Q: How does an antibody grip a helical surface where greasy side chains lie among charged ones? The target is an RNA polymerase sigma-70 region 2 domain-containing protein from Actinomycetes.

Target sequence: MGLLDIYDTALPQVHGYLLSRCRDRTVAQDLTAETFLAAVTAARKQPTPPITTGWLIGVARHKHRHSVPDAAVSRS

Starting antibody Fv: VH: EVQLVESGAEVVKPGASVKMSCKASGYNFTLYSLHWIKQTPGQGLEWIGAIDPGDGETSYTQKFKVKATLTSDKSSSTAYMQLSSLTSEDSAVYFCARVVDDYIVIFPYWGQGTSVTVSS VL: DIVMTQSPASLTVSLGQRATISCRASKSVYYKDVNLLHWYQQRPGQPPKLLIYLADELRSGVPARFNGSGSGTDFTLNIHPVEEEDAATYYCQHSYELPPTFGSGTKLEIK

Predicted starting complex, target first:
């Protein structure tokens, strides 16, 4: 199945989860994007993990606990 | 299925304003941003700006900050773009497009385009 | 703004042959193990249609004869074998930063 379609369906839940954990909306948006990029990288691995909404929430939770500034993707 | 239906073609005079619409269906309108893209033969595809229908937040390229105004109406699931002080350079096809993610801007869904012709 | 340069501006390819379309970004669009570069097909009178995202990921429903490759600043869209329905203009687009910008397009004709 297309990874973009999986993410498109899961996006409200991933973003909503991160908004509930982050007071800064920009940080939540950065971590949301990073969750998608992590899914792309994971889809390349063998064996490929089952990339579900629950899996994506788990990745988002992990990234929130280990928050790293995302300076390369921004809006003006 | 996700659909974006744009308003019909416009023929307008120089100096006037035009307001076009993009009606969304098949998804929760407030959860995904809508973007606007201009297409001309000479300059190809140009990104104009975006609106987050959840809170009305907008962003624009510098070129279009004065020219374009983006709004939306949650109750009708419709986004709007108004172009002001029209000149012949504004004659183009204008697309609305929906992203998945606001930071990694990929356009899987497009409206059919609104043709604007500026003539006297 | 990142300038996206496509070549050639147009090409004519025989049915069943290979079409190769190049896209070059004025700045690297590589970020966190992916390339933020996407390809669209536009037939006359239609909106653009997403073909490939993140340089090499095929959109669901896009035929396997479309293939994206490249990294950093240099990217390629290959179509093999070329079919009649592939006659269209192809655009690359980056999403590395705002504004996202598009290449000038490559018109593909089938002979």
């Amino acid at each position: 199945m297309g990874l973009l379609d999986i993410y498109d369906t899961a996006l409200p839940q991933v973003h909503g989860y991160l908004l509930s954990r982050c007071r800064d909306r920009t940080v939540a948006q950065d971590l949301t994007a990073e969750t998608f990029l992590a899914a792309v990288t994971a889809a390349r691995k063998q064996p490929t993990p089952p990339i579900t909404t629950g899996w994506l929430i788990g990745v988002a939770r992990h990234k929130h606990r280990h928050s790293v500034p995302d300076a390369a993707v921004s809006r003006s | 299925e996700v659909q974006l239906v744009e308003s019909g073609a416009e023929v307008v005079k120089p100096g006037a304003s035009v307001k076009m619409s993009c009606k969304a269906s098949g998804y929760n309108f407030t959860l995904y941003s809508l973007h606007w893209i201009k297409q001309t033969p000479g300059q190809g595809l140009e990104w104009i700006g975006a609106i987050d229908p959840g809170d009305g937040e907008t962003s624009y390229t510098q070129k279009f900050k004065v020219k374009a105004t983006l709004t939306s109406d949650k109750s009708s699931s419709t986004a709007y773009m108004q172009l002001s002080s029209l000149t012949s350079e504004d004659s183009a096809v204008y697309f609305c497009a929906r992203v998945v993610d606001d930071y990694i801007v990929i356009f899987p869904y497009w409206g059919q385009g609104t043709s604007v012709t500026v003539s006297s | 703004d990142i300038v996206m340069t496509q070549s050639p501006a147009s090409l004519t390819v025989s049915l069943g042959q290979r079409a190769t379309i190049s896209c070059r970004a004025s700045k690297s669009v590589y970020y966190k193990d992916v390339n933020l570069l996407h390809w669209y097909q536009q037939r006359p009178g239609q909106p653009p249609k997403l073909l490939i995202y993140l340089a090499d990921e095929l959109r669901s429903g896009v035929p396997a004869r479309f293939n994206g490759s490249g990294s950093g600043t240099d990217f390629t869209l290959n179509i093999h074998p070329v079919e009649e329905e592939d006659a269209a203009t192809y655009y690359c687009q980056h999403s590395y930063e705002l504004p996202p910008t598009f290449g000038s397009g490559t018109k593909l004709e089938i002979k």

A: It has to cover the hydrocarbon while leaving charges paired or in water. All structures and binding effects here are computed, not measured. Numbering is sequential along each chain; antibody residues are marked heavy or light, and the rest are the target's.

Q: Heavy D55 forms a salt bridge with R25; light N35 and light Y96 make no stable contact. After heavy D55→N/light N35→D/light Y96→R, does the antibody bind more or less avidly?

A: Apparently neither; predicted binding looks unchanged, so the starting design remains the current lead. Heavy N55 only grazes R25, suggesting that this bridge is dispensable.

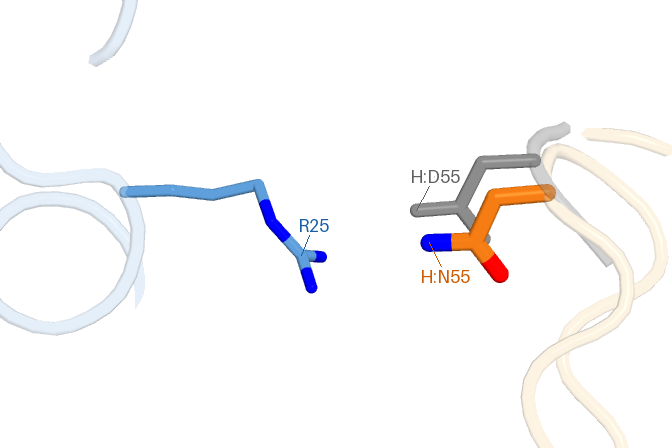
Heavy D55→N beside R25, with the old side chain gray, the new one orange and target residues blue. These views use one predicted model apiece and draw its polar contacts as dashes; the text follows the consensus of the predictions, so the two can differ.

Q: Heavy V100 rests against L4, Y7 and D8, and light L54 against F36 and V40. Tell me if heavy V100→R/light L54→Y compromises binding.

A: Yes, predicted binding is badly compromised. No reliable pose emerges, but either larger side chain could crowd these mostly hydrophobic patches.

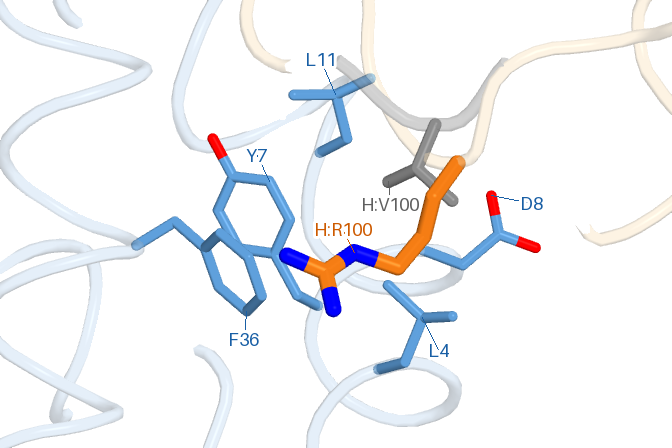
Heavy V100→R, overlaid on the current lead's pose, near L4, Y7 and D8.

Q: Heavy Y32 hydrogen-bonds to the D8 backbone and touches L11 and P12; heavy I104 touches A33 and L37. Is the antibody improved by heavy Y32→L/heavy I104→Q?

A: It appears not; modelled binding worsens. Leucine keeps only L11, and glutamine lies against F36 and L37. Losing a hydrogen bond and placing an amide against hydrocarbon may both cost something.

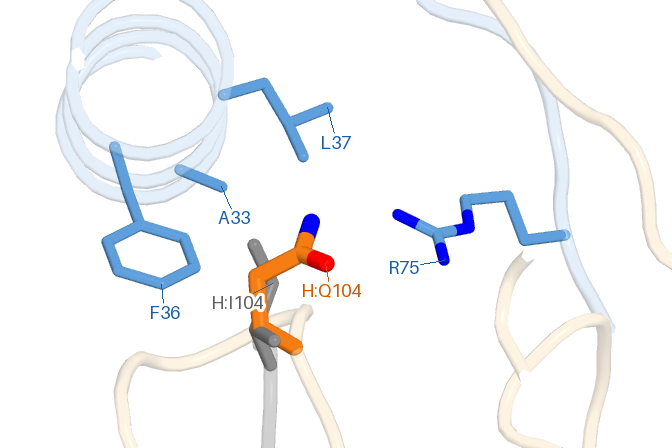
Heavy I104→Q near A33, F36 and L37.

Q: Heavy D101 touches A33, and light L98 brushes S76. Is binding diminished in the heavy D101→F/light L98→K mutant?

A: No, it is predicted to be about the same, and the current lead stays. Phenylalanine reaches Y7, A33 and F36, perhaps offsetting losses elsewhere, including the salt bridge from heavy E57 to R25.

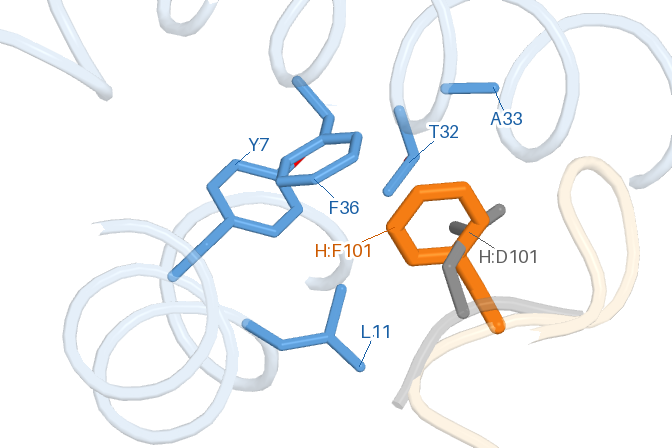
Heavy D101→F near Y7, A33 and F36.

Q: Heavy R98 pairs with D8. Light Y53, in the framework, touches L4 and hydrogen-bonds to its backbone, while light L98 brushes S76. Classify heavy R98→H/light Y53→W/light L98→Y: enhancing, neutral or detrimental?

A: Strongly detrimental to predicted affinity, with no dependable pose. Shorter, mostly neutral histidine probably cannot keep the salt bridge, and tryptophan lacks tyrosine's hydroxyl, but the effects cannot be separated.

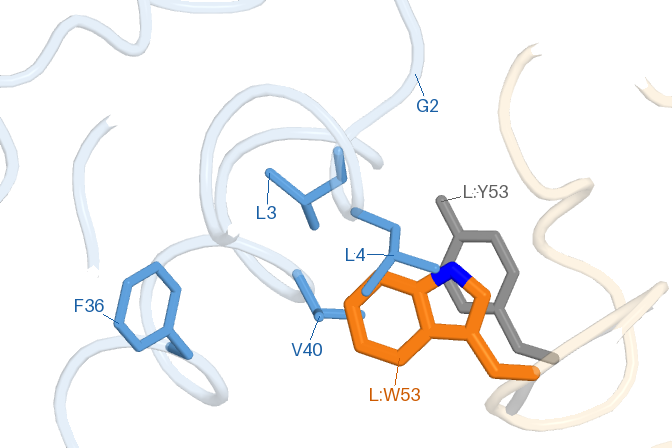
Light Y53→W near L3, L4 and F36.

Q: Heavy E57 pairs with R25, and light V34 sits against L37 and V40. After heavy E57→W/light V34→Q, is binding more or less avid?

A: Far less avid, the predictions suggest. The geometry is uncertain, but removing a charge partner and putting a polar group on a greasy patch are plausible causes.

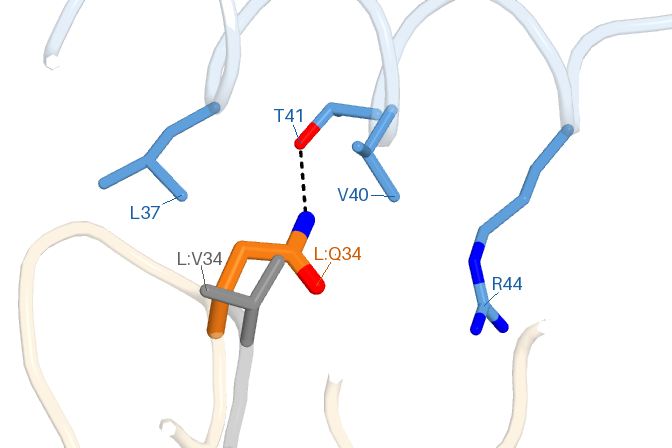
Light V34→Q near L37, V40 and R44.

Q: Tell me if light V34→M/light R59→Y compromises binding. The valine touches L37 and V40; the arginine skims L4 and D5.

A: Yes, severely, in the prediction, and no convincing pose forms. Methionine is hydrophobic, so light position 34 may need valine's compact shape too, although the new tyrosine could be responsible.

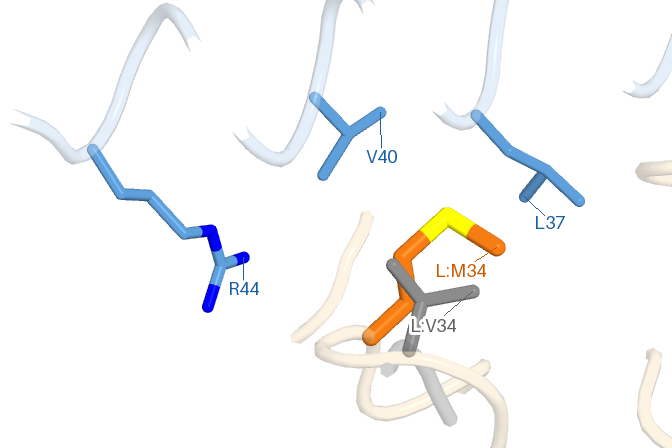
Light V34→M near L37, V40 and R44.

Q: Heavy D55 pairs with R25, while heavy D102 in CDR-H3 grazes Q29. Is the antibody improved by heavy D55→N/heavy D102→N?

A: It appears so, by a large predicted margin, and this becomes the current lead. Both asparagines make only glancing contact, but hydrogen bonds appear from heavy Y32 to D8 and heavy D52 to Q29, and heavy I104 reaches F36. Shedding negative charge may suit this acid-rich face. The earlier mutant containing heavy D55→N was neutral, which points toward heavy D102→N without isolating it.

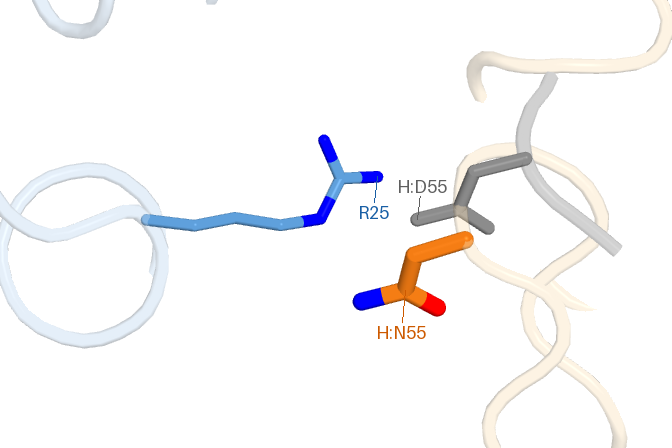
Heavy D55→N beside R25.

Q: Heavy I104 now touches A33, F36 and L37; light E97 skims V73. Is binding diminished in the heavy I104→F/light E97→Q mutant?

A: Yes, predicted binding is greatly diminished. Phenylalanine keeps the same neighbors, but heavy Y103 loses Q29 and light Q97 has no stable contact. The bulkier ring may displace the loop.

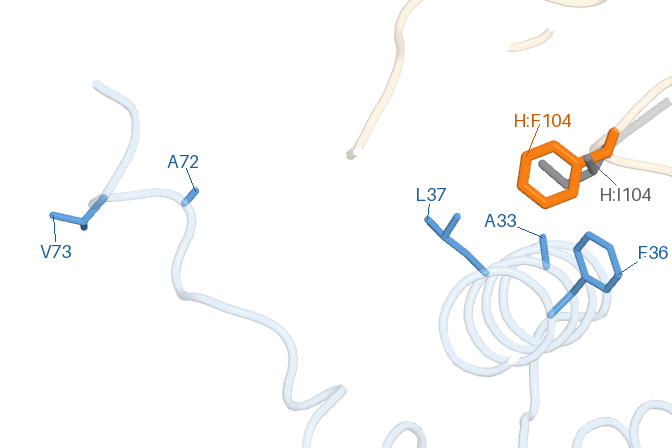
Heavy I104→F near A33, F36 and L37.

Q: Heavy R98 still pairs with D8, and light L98 now rests on S76. How would you classify heavy R98→L/light L98→Y?

A: As strongly detrimental to computed affinity, with no trustworthy pose. Losing the salt bridge is a likely cause, but both mutants that replace this arginine also carry light L98→Y.

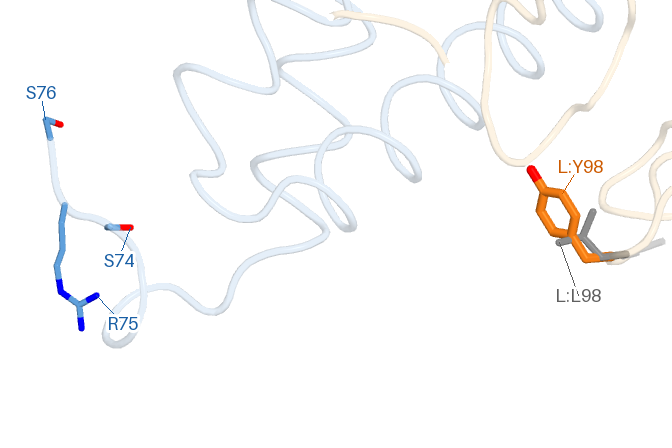
Light L98→Y near S74, R75 and S76.

Q: Heavy L31 touches P12; heavy Y103 hydrogen-bonds to Q29 and lies against it and D30. After heavy L31→F/heavy Y103→P, is binding more or less avid?

A: Much less avid, as modelled. Phenylalanine keeps P12. Proline touches Q29 and A33 and makes a backbone hydrogen bond with S74, but loses the bond to Q29. It may distort CDR-H3, since heavy V100 also leaves Y7 and D8.

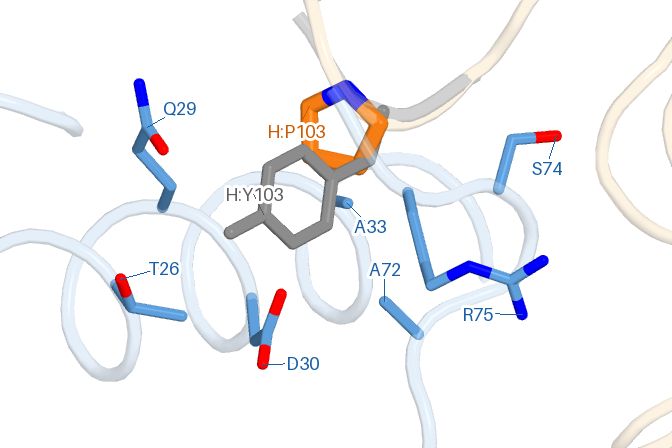
Heavy Y103→P near Q29, D30, A33 and S74.

Q: Heavy V100 contacts L4, Y7 and D8; heavy D101 hydrogen-bonds to Y7 and touches A33. Tell me if heavy V100→L/heavy D101→P compromises binding.

A: Yes, predicted binding falls sharply. Leucine keeps L4 and D8, proline scarcely reaches A33, and neither holds Y7. Extra bulk beside a stiffened backbone probably spoils the fit.

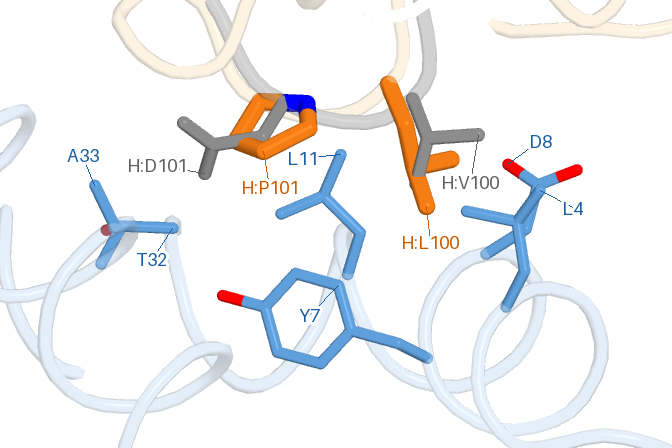
Heavy V100→L/heavy D101→P near L4, Y7, D8 and A33.

Q: With heavy D101 on Y7 and A33, and light L98 on S76, is the antibody improved by heavy D101→W/light L98→V?

A: It appears not; computed binding worsens. Tryptophan spreads across L11, P12, H15, Q29, T32 and A33, but heavy Y32 loses D8 and L11, and light V98 has no stable contact. The large ring may gain its surface by evicting a useful neighbor.

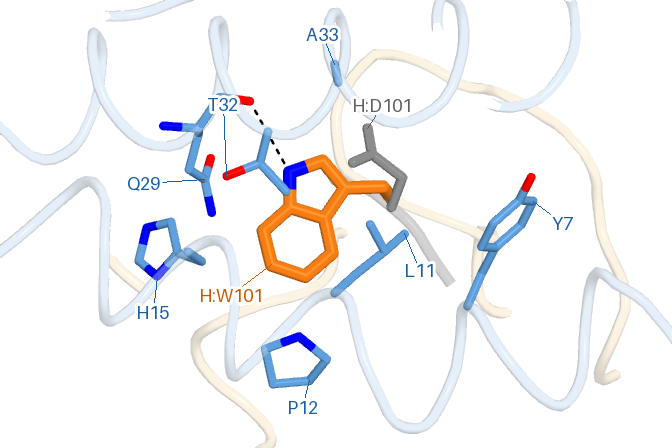
Heavy D101→W near L11, P12, H15 and Q29.

Q: Heavy Y32 holds D8 and L11. Light Y31 touches L37 and A72 and hydrogen-bonds to the A71 backbone; light Y96 grazes V73. Is binding diminished in the heavy Y32→D/light Y31→F/light Y96→S mutant?

A: Yes, diminished in the prediction. Heavy D32 sits close to D8, probably replacing hydrogen bonds with repulsion. Light F31 keeps only L37, and light S96 makes no lasting contact.

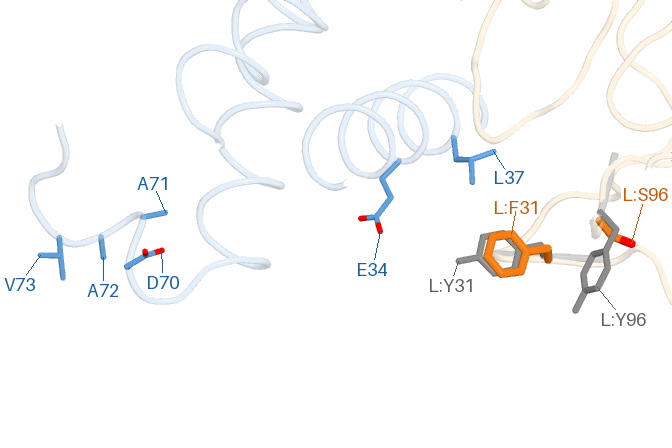
Light Y31→F/light Y96→S near L37, A71, A72 and V73.

Q: Heavy G54 skims R25, and heavy D101 holds Y7 and A33. Is heavy G54→D/heavy D101→G enhancing, neutral or detrimental?

A: Detrimental, with a large predicted loss. The new aspartate forms no salt bridge with R25, while glycine gives up Y7 and A33 and may loosen the loop.

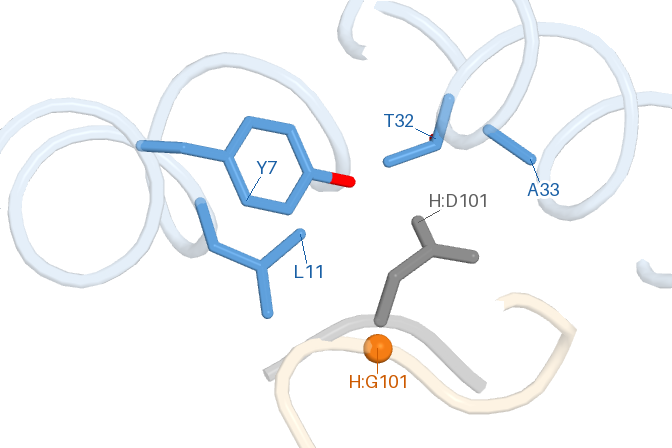
Heavy D101→G near Y7 and A33.

Q: Heavy G54 skims R25, heavy V100 contacts L4, Y7 and D8, and the light D33 backbone hydrogen-bonds to R44. After heavy G54→Y/heavy V100→A/light D33→E, is binding more or less avid?

A: More avid, by prediction, making this the current lead. Tyrosine lies against R25, glutamate keeps the backbone bond, and alanine only brushes L4, Y7 and L11. Heavy D101 now nestles against Y7. Covering R25 and freeing room in CDR-H3 could both contribute.

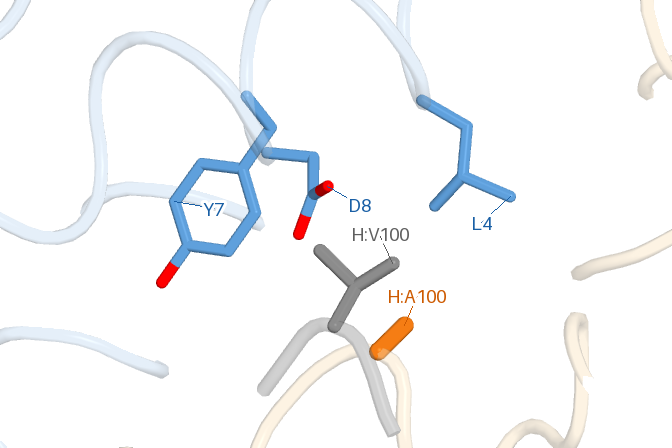
Heavy V100→A near L4, Y7 and D8.

Q: Heavy Y32 holds D8 and L11, heavy Y54 covers R25, and light Y53 grips L4. Tell me if heavy Y32→R/heavy Y54→P/light Y53→Q compromises binding.

A: Yes, binding is expected to be far weaker. No credible pose remains, plausibly because aromatic contacts are removed across the interface at once.

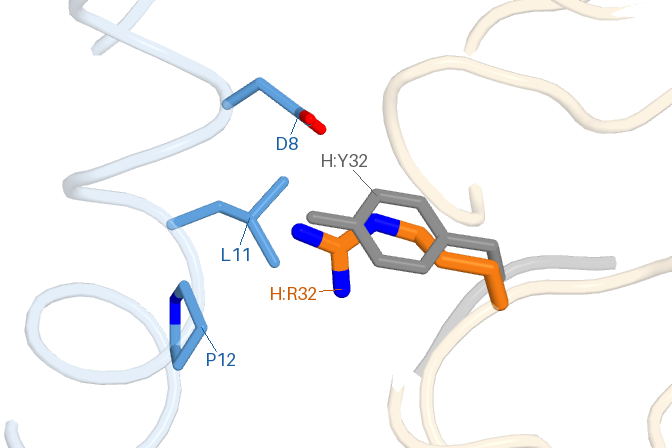
Heavy Y32→R, overlaid on the current lead's pose, near D8, L11 and P12.

Q: Heavy Y103 rests against Q29 and D30, while light D56 has no stable contact. Is the antibody improved by heavy Y103→K/light D56→S?

A: It appears so; predicted binding strengthens, and this becomes the current lead. Lysine touches Q29, D30 and A33 and forms a salt bridge with D30. Serine and the light L54 backbone hydrogen-bond to R44, replacing the bond from light E33. Better polar pairing at either site could explain the gain.

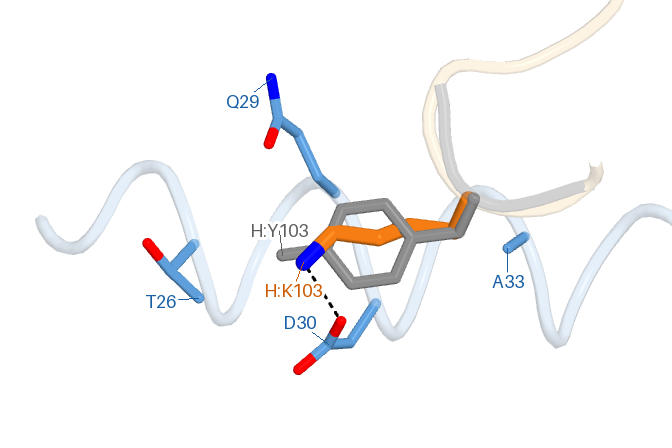
Heavy Y103→K near Q29, D30 and A33.

Q: Which design is best overall?

A: That one, predicted to bind far better than the start, with a confidently modelled interface. It carries heavy G54→Y/D55→N/V100→A/D102→N/Y103→K and light D33→E/D56→S.

Final sequence: VH: EVQLVESGAEVVKPGASVKMSCKASGYNFTLYSLHWIKQTPGQGLEWIGAIDPYNGETSYTQKFKVKATLTSDKSSSTAYMQLSSLTSEDSAVYFCARVADNKIVIFPYWGQGTSVTVSS VL: DIVMTQSPASLTVSLGQRATISCRASKSVYYKEVNLLHWYQQRPGQPPKLLIYLASELRSGVPARFNGSGSGTDFTLNIHPVEEEDAATYYCQHSYELPPTFGSGTKLEIK

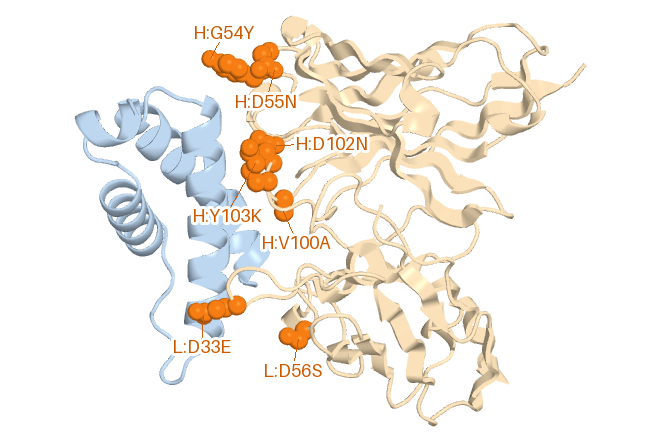
The final complex, target pale blue and antibody pale orange, with side chains that differ from the start as orange spheres.

Q: What does this target want from a binder?

A: The predictions favor a snug hydrophobic center: heavy I104, light V34 and light L54 over A33, F36, L37 and V40. They favor tyrosines that both pack and hydrogen-bond, with heavy Y32 at D8 and L11 and light Y53 at L4.

Around these, the target's charges get partners. Heavy R98 meets D8, heavy K103 meets D30, and light K32 meets E34. Heavy D52 pairs with R25 as heavy Y54 covers it, while light S56 and light E57 engage R44. The favored design also has a small side chain at heavy position 100 and neutral amides at heavy positions 55 and 102.

Because mutations came in groups, individual roles remain inferences. Still, the predictions disfavor bulkier or polar replacements at heavy positions 100 and 104 and light position 34, proline or glycine in the contacting stretch of CDR-H3, an acid facing D8, and new contacts that displace heavy Y32.